Nanobody against a Rhodoferax DUF4878 domain-containing protein

The starting design is a 116-residue nanobody that sits on a largely helical, methionine-rich face of a DUF4878 domain-containing protein from Rhodoferax, using its CDR loops and part of its framework. All structures and binding outcomes here are computed, and none has been measured.

Target sequence: MHFTFKPLHILFATGTLLMLSACGGAPSEGDIKTAIEKQMTAEAKGMAQMGGKQASDMMKNLLPEIKSVKKIGCKEDGEKAYKCDVEMEVSQMGNTNKGIAPIRFVKGSDGWIASK

Starting design: EVQLVESGGGLVQAGGSLRLFCAASGFTADDYLIAWLRQAPGKRREWVALITFLGITLYADSVKDRFTISRDNAKNTVSLQMNSLKPEDTAIYFCARYDNSGEILWGQGTQVTVSS

Predicted starting complex, target first:
């Protein structure tokens, strides 16, 4: 089994301050964790459709558990949407890894939706 | 038009290498789970490798350590590097996109033939 977690160089443009107009709009760390977990669950369901029960069972056993989420920073990326650099600590098959990934969040009627 | 197009298939001798490409049009491939599947004559379609929206890769046991899935976001493609090819790898290879709604977008497939 091969698992990769891409490290991200954090190169926020020096002039990229959290803009005053978006202080209450960005997702919280709890929102981020929930949105990512929801997306991973949806992906596991998709594997069941493509590869049947065996593939779905393999995916469920190999999905990482998100231990913690830290919001490094977010910037607006369209209406009700933010691109955030998210530090995650993930546990998979007894191994714990930490890394930073850029993830996009769009606020829907039922909470935040994670994408890239 | 939203589509996936596979390329890079062909005839190769056992022990050789081949690189397949899955080009996405009308959407950003990096936002989605992209999978490679294959179908040998007379057999069911089976999954081969996948890369999640977070960049986590998973492989079927039969191709583990020989195949590598990766993204090239500049070209909006997902590729499958296939090394140490065996006659058993002979199949039509498909890429597929799974979205959060449960829909699957399929490419038309590319033939890989591994001769003895």
């Amino acid at each position: 089994m091969h698992f990769t977690f891409k490290p991200l160089h954090i190169l926020f443009a020096t002039g990229t301050l959290l803009m005053l107009s978006a202080c209450g709009g960005a997702p919280s760390e709890g929102d981020i964790k929930t949105a990512i977990e929801k997306q991973m669950t949806a992906e596991a369901k998709g594997m069941a459709q493509m590869g049947g029960k065996q593939a779905s069972d393999m995916m469920k056993n190999l999905l990482p558990e998100i231990k913690s989420v830290k919001k490094i920073g977010c910037k607006e990326d369209g209406e009700k949407a933010y691109k955030c650099d998210v530090e995650m600590e993930v546990s998979q098959m007894g191994n714990t890894n930490k890394g930073i990934a850029p993830i996009r969040f769009v606020k829907g009627s039922d909470g935040w939706i994670a994408s890239k | 038009e939203v589509q996936l197009v596979e390329s890079g298939g062909g005839l190769v001798q056992a022990g050789g290498s081949l690189r397949l490409f899955c080009a996405a049009s009308g959407f950003t491939a990096d936002d989605y789970l992209i999978a490679w599947l294959r179908q040998a004559p007379g057999k069911r379609r089976e999954w081969v490798a996948l890369i999640t929206f977070l960049g986590i890769t998973l492989y079927a046991d039969s191709v583990k350590d020989r195949f590598t899935i990766s993204r090239d976001n500049a070209k909006n493609t997902v590729s499958l590097q296939m090394n140490s090819l065996k006659p058993e790898d002979t199949a039509i290879y498909f890429c597929a996109r799974y979205d959060n709604s449960g829909e699957i977008l399929w490419g038309q497939g590319t033939q890989v033939t591994v001769s003895s």

Numbering runs sequentially along each chain, without an antibody scheme. In CDR1, binder Asp30 forms a salt bridge with target Lys116, and Asp31 rests against the same lysine. Binder Leu33, Thr52 and Phe53 gather around target Glu43. The binder's Trp47, Leu50, Leu54, Ile56 and Leu58 cover a nonpolar surface that includes target Met40, Met47, Met59, Leu62 and Pro64, while binder Ala35, Leu37 and Ile104 meet target Met50. In CDR3, Tyr98 and Asn100 hydrogen-bond to target Gln49 and Gln39, respectively.

Every edit is to the binder. Each mutant is made from, and compared with, the reference, meaning the best design so far.

1. Computationally, the mutant carrying aspartate 31 to asparagine and isoleucine 56 to phenylalanine binds better than the starting design. Asn31 stays against target Lys116 and adds a hydrogen bond to its backbone. Phe56 keeps the contact with target Pro64 and extends to target Val90, and binder Leu58 picks up target Leu63. Either the new bond or the broader nonpolar contact could account for the gain. Both edits carry forward into the new reference.

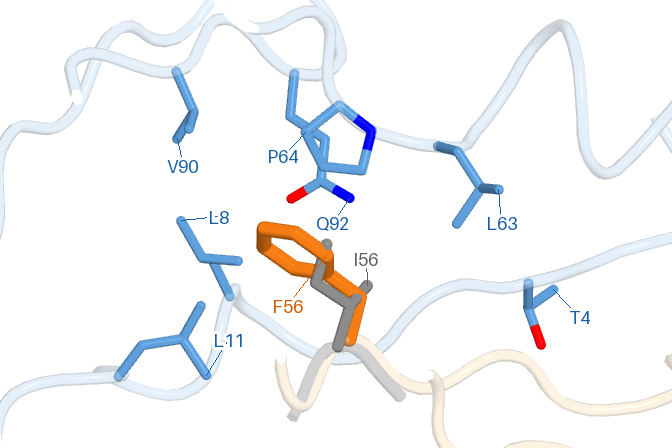
Isoleucine 56 to phenylalanine near target Leu63, Pro64 and Val90, with the old side chain gray, the new one orange and target residues blue. Each close-up shows one of several predicted models, with close polar atoms joined by dashes; the text follows the consensus of the predictions, so the two can differ.

2. With phenylalanine 56 to methionine and leucine 58 to isoleucine, the binder is predicted to perform worse than the reference. Met56 holds target Pro64 but gives up target Val90, and Ile58 keeps target Met59 and Leu62 but loses target Leu63. Both side chains remain hydrophobic, so poorer fit is a plausible cause, though the mutant does not separate the edits. The reference stands.

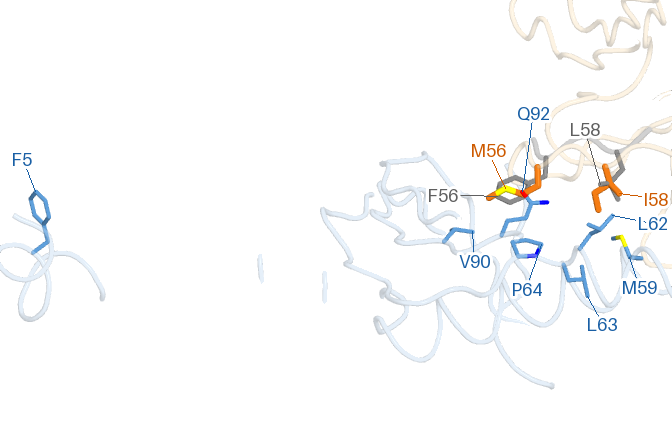
Leucine 58 to isoleucine and phenylalanine 56 to methionine, with target Met59, Leu62, Leu63, Pro64 and Val90.

3. This mutant carries tyrosine 32 to glutamine and phenylalanine 53 to methionine, and its modelled binding falls far below the reference. Tyr32 only grazes target Glu43. Phe53 lies against target Gln39, Glu43, Ala114, Ser115 and Lys116, with backbone hydrogen bonds to that glutamate and lysine. The mutant cannot be placed reliably on the target, so neither edit can be singled out. Both are dropped.

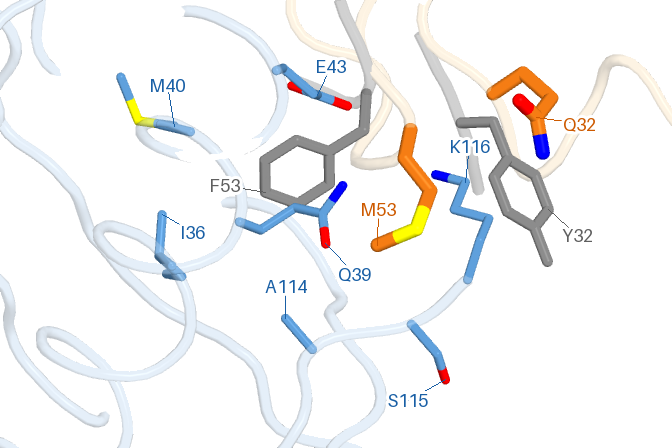
Phenylalanine 53 to methionine and tyrosine 32 to glutamine, with target Gln39, Glu43, Ser115 and Lys116.

4. By computation, leucine 54 to arginine compares very unfavorably with the reference. In the reference, Leu54 nestles against target Met40 and Met88. No dependable pose emerges for the mutant, but a long, charged side chain is probably costly to bury beside these methionines. Leucine stays.

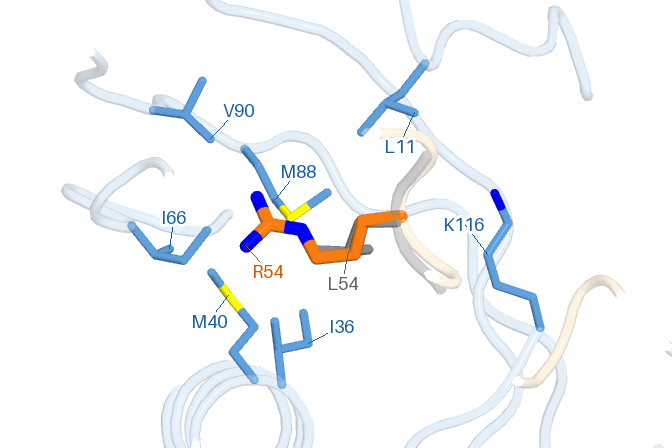
Leucine 54 to arginine, laid onto the earlier design's pose, with target Ile36, Met40 and Met88.

5. Against the target, the phenylalanine 56 to glycine form is expected to do worse than the reference. Removing the ring gives up target Pro64 and Val90 and leaves the position with no lasting contact. Elsewhere, binder Phe53 loses its packing against target Glu43, binder Leu58 loses target Leu63, and binder Tyr98 trades target Ala42 for target Met50. Uncovered nonpolar surface and a looser CDR2 backbone may both contribute. The edit is not kept.

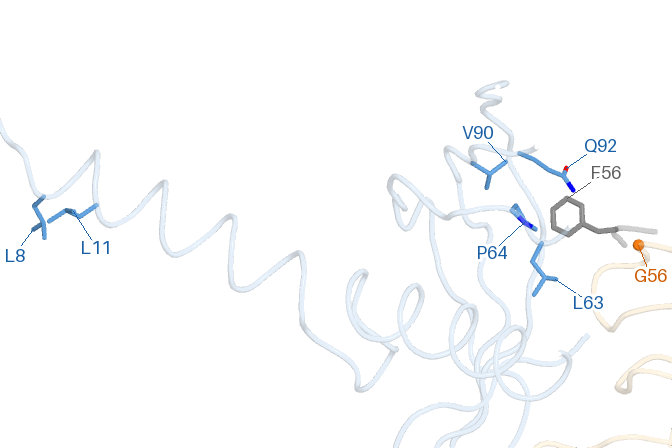
Phenylalanine 56 to glycine, with target Leu63, Pro64, Val90 and Gln92.

6. Here the binder carries leucine 54 to asparagine, and it is predicted to underperform the reference by a wide margin. The leucine's contacts with target Met40 and Met88 give way to an uncertain pose. Asparagine is uncharged and close to leucine in size, which suggests that polarity is unwelcome here even without arginine's bulk. The reference is unchanged.

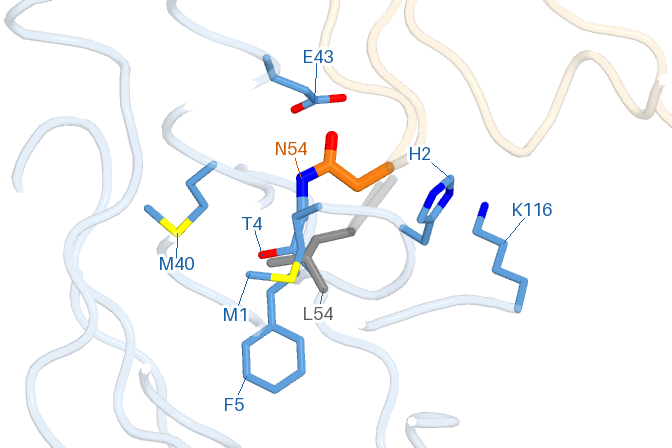
Leucine 54 to asparagine, with target Met40, Glu43 and Lys116.

7. Computationally, the binder with phenylalanine 56 to leucine binds less well than the reference. Where the ring rests on target Pro64 and Val90, Leu56 only brushes target Pro64 and Gln92. Binder Leu58 loses target Leu63, although binder Tyr98 gains a hydrogen bond to target Gln49. Hydrophobicity alone seems insufficient, and the reach and flat face of the ring probably matter. Phe56 remains.

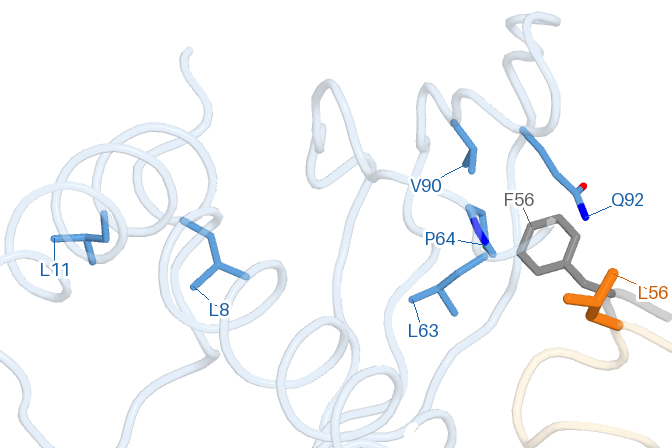
Phenylalanine 56 to leucine, with target Pro64, Val90 and Gln92.

8. The form combining leucine 54 to valine with phenylalanine 56 to leucine performs far worse than the reference in the prediction. The old side chains cover target Met40, Met88, Pro64 and Val90, and the new ones cannot be placed with confidence. Leu56 alone costs less in mutant 7, so Val54 appears to add to the damage, perhaps because it is too short to reach the methionines. Neither edit is kept.

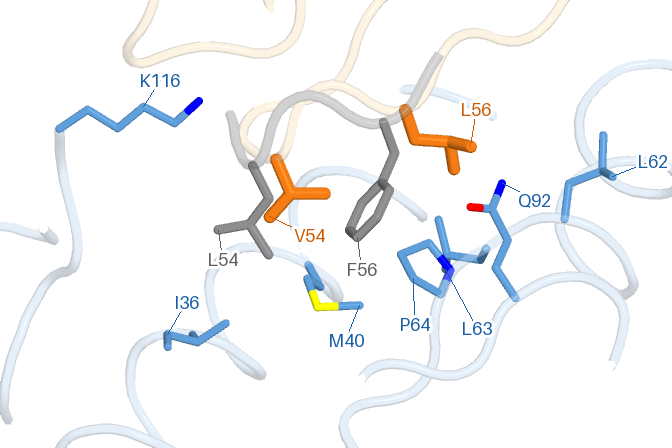
Phenylalanine 56 to leucine and leucine 54 to valine, with target Ile36, Met40, Pro64 and Gln92.

9. This mutant has glycine 102 to valine, and it trails the reference in modelled binding. Gly102, in CDR3, lightly touches target Gln49, whereas Val102 finds no stable partner, and binder Leu58 loses target Leu63. These small changes do not clearly explain the result, though a branched residue may restrict a loop shape that glycine allows. Glycine stays.

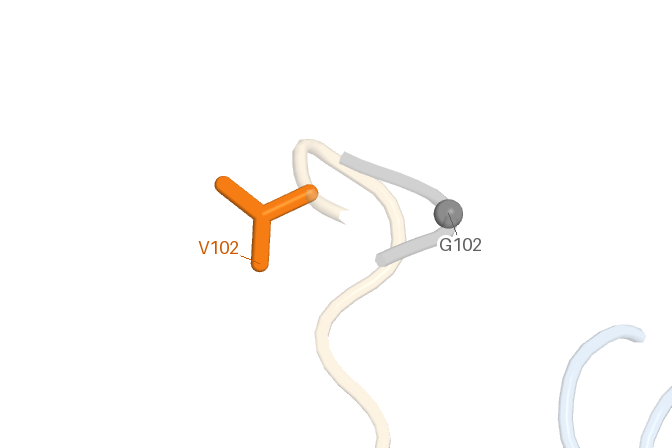
Glycine 102 to valine, with the old binder laid onto the new pose and no target residue close enough to draw.

10. By computation, the tyrosine 59 to phenylalanine mutant binds comparably to the reference. Binder Tyr59 has no persistent target contact, and Phe59 just grazes target Met58, while binder Leu33 gains target Met59. The hydroxyl appears to contribute little at this edge of the interface. The reference keeps its tyrosine.

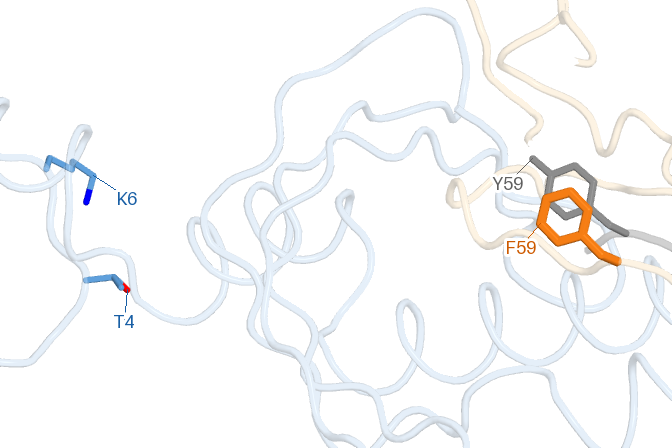
Tyrosine 59 to phenylalanine, with target Thr4 and Lys6.

11. Against the target, the phenylalanine 53 to leucine form is predicted to perform better than the reference. Leu53 still lies against target Gln39, Ser115 and Lys116 and keeps the backbone hydrogen bonds, but it no longer packs against target Glu43 or Ala114. Binder Leu54 moves from target Met40 to target Ile36, binder Asn31 loses its hydrogen bond, and binder Leu58 loses target Leu63. The contacts do not explain the gain, though the smaller side chain may sit with less strain. This mutant becomes the reference.

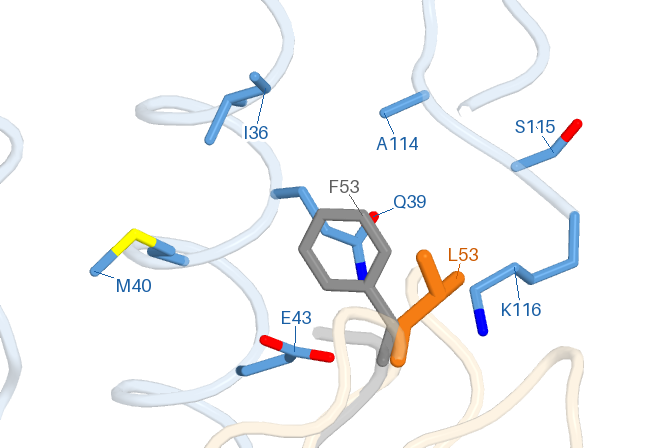
Phenylalanine 53 to leucine, with target Gln39, Glu43, Ala114, Ser115 and Lys116.

12. Here the edits are leucine 53 to arginine and tyrosine 59 to asparagine, and expected binding is far weaker than the reference. Leu53 is closely engaged with target Gln39, Glu43, Ser115 and Lys116, while Tyr59 only skims target Met58 and Leu62. The mutant has no trustworthy pose. Arginine may be repelled by target Lys116, but the loss of the tyrosine could also matter. Both edits are dropped.

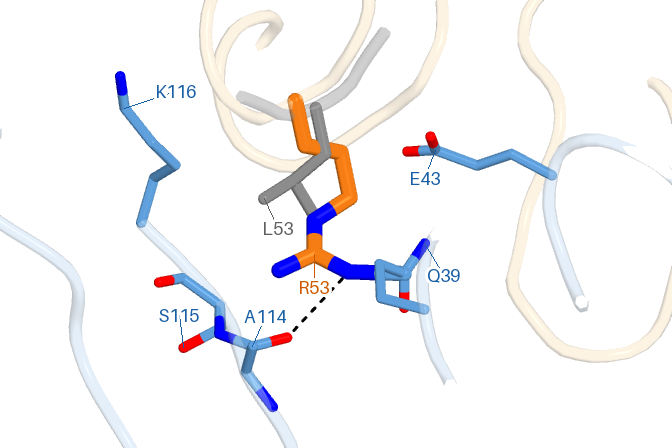
Leucine 53 to arginine, with target Gln39, Glu43 and Lys116.

13. Computationally, leucine 58 to isoleucine on its own compares favorably with the reference. Leu58 touches target Met59 and Leu62, and Ile58 keeps both while adding target Leu63. Branching nearer the backbone seems to suit this nonpolar patch. The same edit misses target Leu63 in mutant 2, where the binder has Met56 and Phe53, so its fit may depend on its neighbors. Ile58 joins the reference.

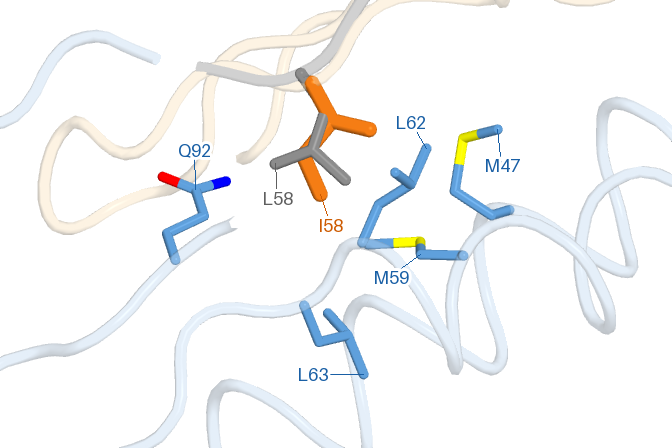
Leucine 58 to isoleucine, with target Met47, Met59, Leu62 and Leu63.

14. The aspartate 30 to leucine form is modelled to perform far worse than the reference. Leu30 still touches target Lys116 but cannot make the aspartate's salt bridge. Binder Leu53 also loses its backbone hydrogen bond to that lysine, although binder Asn31 regains its bond to the lysine's backbone. Nonpolar contact appears to be a poor substitute for charge pairing here. Asp30 stays.

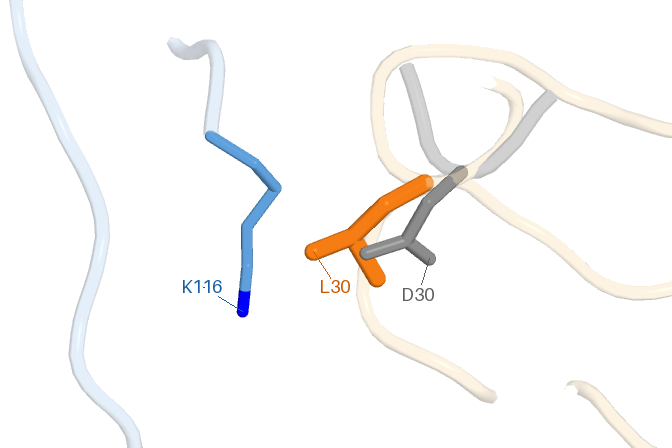
Aspartate 30 to leucine, with target Lys116.

15. This mutant carries leucine 33 to isoleucine, and it falls far short of the reference in predicted binding. Leu33 rests against target Glu43, and with Ile33 no reliable pose is found. The two residues are isomers, so shape is the likely cause: a branch beside the backbone may crowd the target helix or distort CDR1. The edit is not kept.

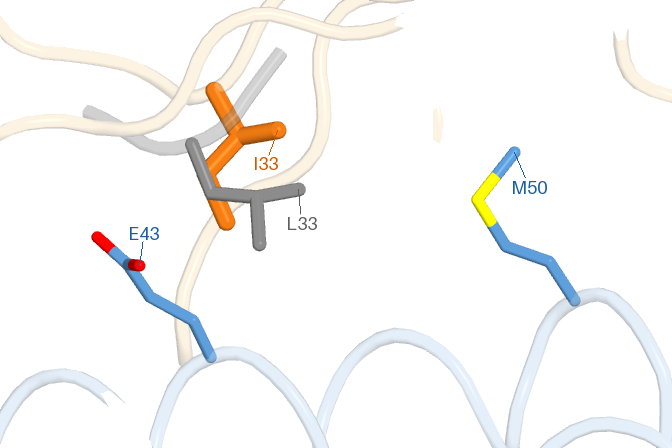
Leucine 33 to isoleucine, with target Glu43 and Met50.

16. By computation, the binder carrying threonine 52 to histidine binds much less well than the reference. Thr52 also sits against target Glu43, and the mutant's placement is too uncertain to show new contacts. An imidazole ring may be too large for this spot, next to the backbone hydrogen bonds of binder Leu53. Threonine remains.

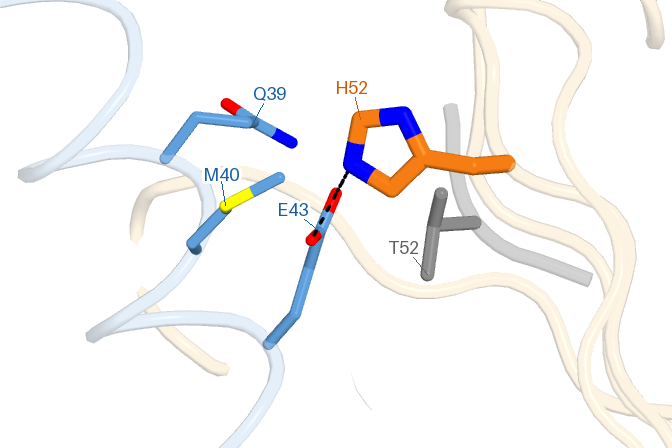
Threonine 52 to histidine, with target Gln39, Met40 and Glu43.

17. Against the target, the leucine 50 to phenylalanine form is predicted to perform far better than the reference. Binder Leu50 touches target Met47 and Met59, and Phe50 keeps both and reaches target Met50 as well. Flexible, sulfur-containing methionines pack well around aromatic rings, and the ring probably fills space that leucine leaves open. CDR1 also gains contacts: Leu33 meets target Gly46, Asp30 packs against target Lys116, and Asn31 recovers its hydrogen bond to that lysine's backbone. Phe50 carries forward.

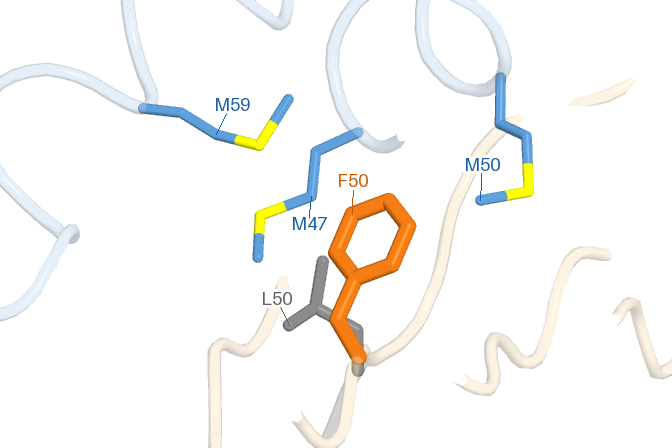
Leucine 50 to phenylalanine, with target Met47, Met50 and Met59.

18. Here the binder carries asparagine 31 to leucine and tyrosine 98 to asparagine, and its modelled binding is far below the reference. The pose shifts. Position 31 exchanges its hydrogen bond to the backbone of target Lys116 for contact with target Val106, while Asn98 keeps target Gly46 and adds target Met50. Binder Trp47 trades target Met59 for target Met58, and binder Phe50 and Leu53 gain target Ala55 and Glu43, respectively. Binder Asp30 loses both its packing and its salt bridge with target Lys116. Losing these links to the lysine plausibly outweighs the new packing, though neither edit is tested alone. Both are dropped.

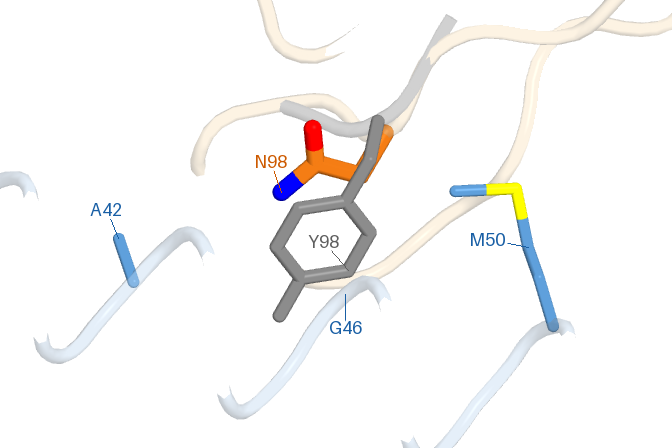
Tyrosine 98 to asparagine, with the old binder laid onto the new pose, near target Ala42, Gly46 and Met50.

The best design overall is mutant 17, which has a confidently modelled interface and is predicted to bind far better than the starting design. It carries aspartate 31 to asparagine, leucine 50 to phenylalanine, phenylalanine 53 to leucine, isoleucine 56 to phenylalanine and leucine 58 to isoleucine.

Final design: EVQLVESGGGLVQAGGSLRLFCAASGFTADNYLIAWLRQAPGKRREWVAFITLLGFTIYADSVKDRFTISRDNAKNTVSLQMNSLKPEDTAIYFCARYDNSGEILWGQGTQVTVSS

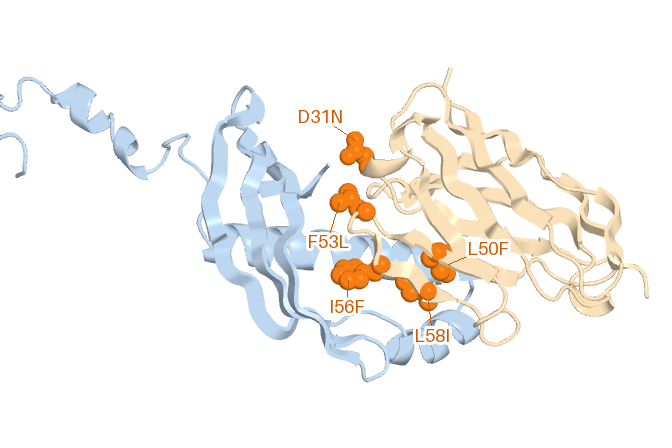
The whole final complex, with the target pale blue, the binder pale orange and side chains that differ from the start as orange spheres.

For this target, the predictions favor a closely fitted hydrophobic CDR2. They prefer phenylalanine at binder position 50, among target Met47, Met50 and Met59, and again at position 56, over target Pro64 and Val90. Isoleucine suits position 58, beside target Leu62 and Leu63. Leucine is preferred to phenylalanine at 53 and is the best residue tried at 54, where it ends up against target Met88 and Ile103. They also favor a polar anchor on target Lys116, chiefly the salt bridge from binder Asp30, accompanied by hydrogen bonds from the Leu53 backbone and from Asn31, whose separate value is untested.

On the binder, the predictions disfavor replacing the acid at 30 with a nonpolar residue, putting polar or charged residues at 54, and removing the ring at 56. They also argue against isoleucine at 33 and histidine at 52, both facing target Glu43, and against valine in place of binder Gly102. Shape appears to matter as much as chemical class, since the same leucine to isoleucine edit is favored at 58 and strongly disfavored at 33.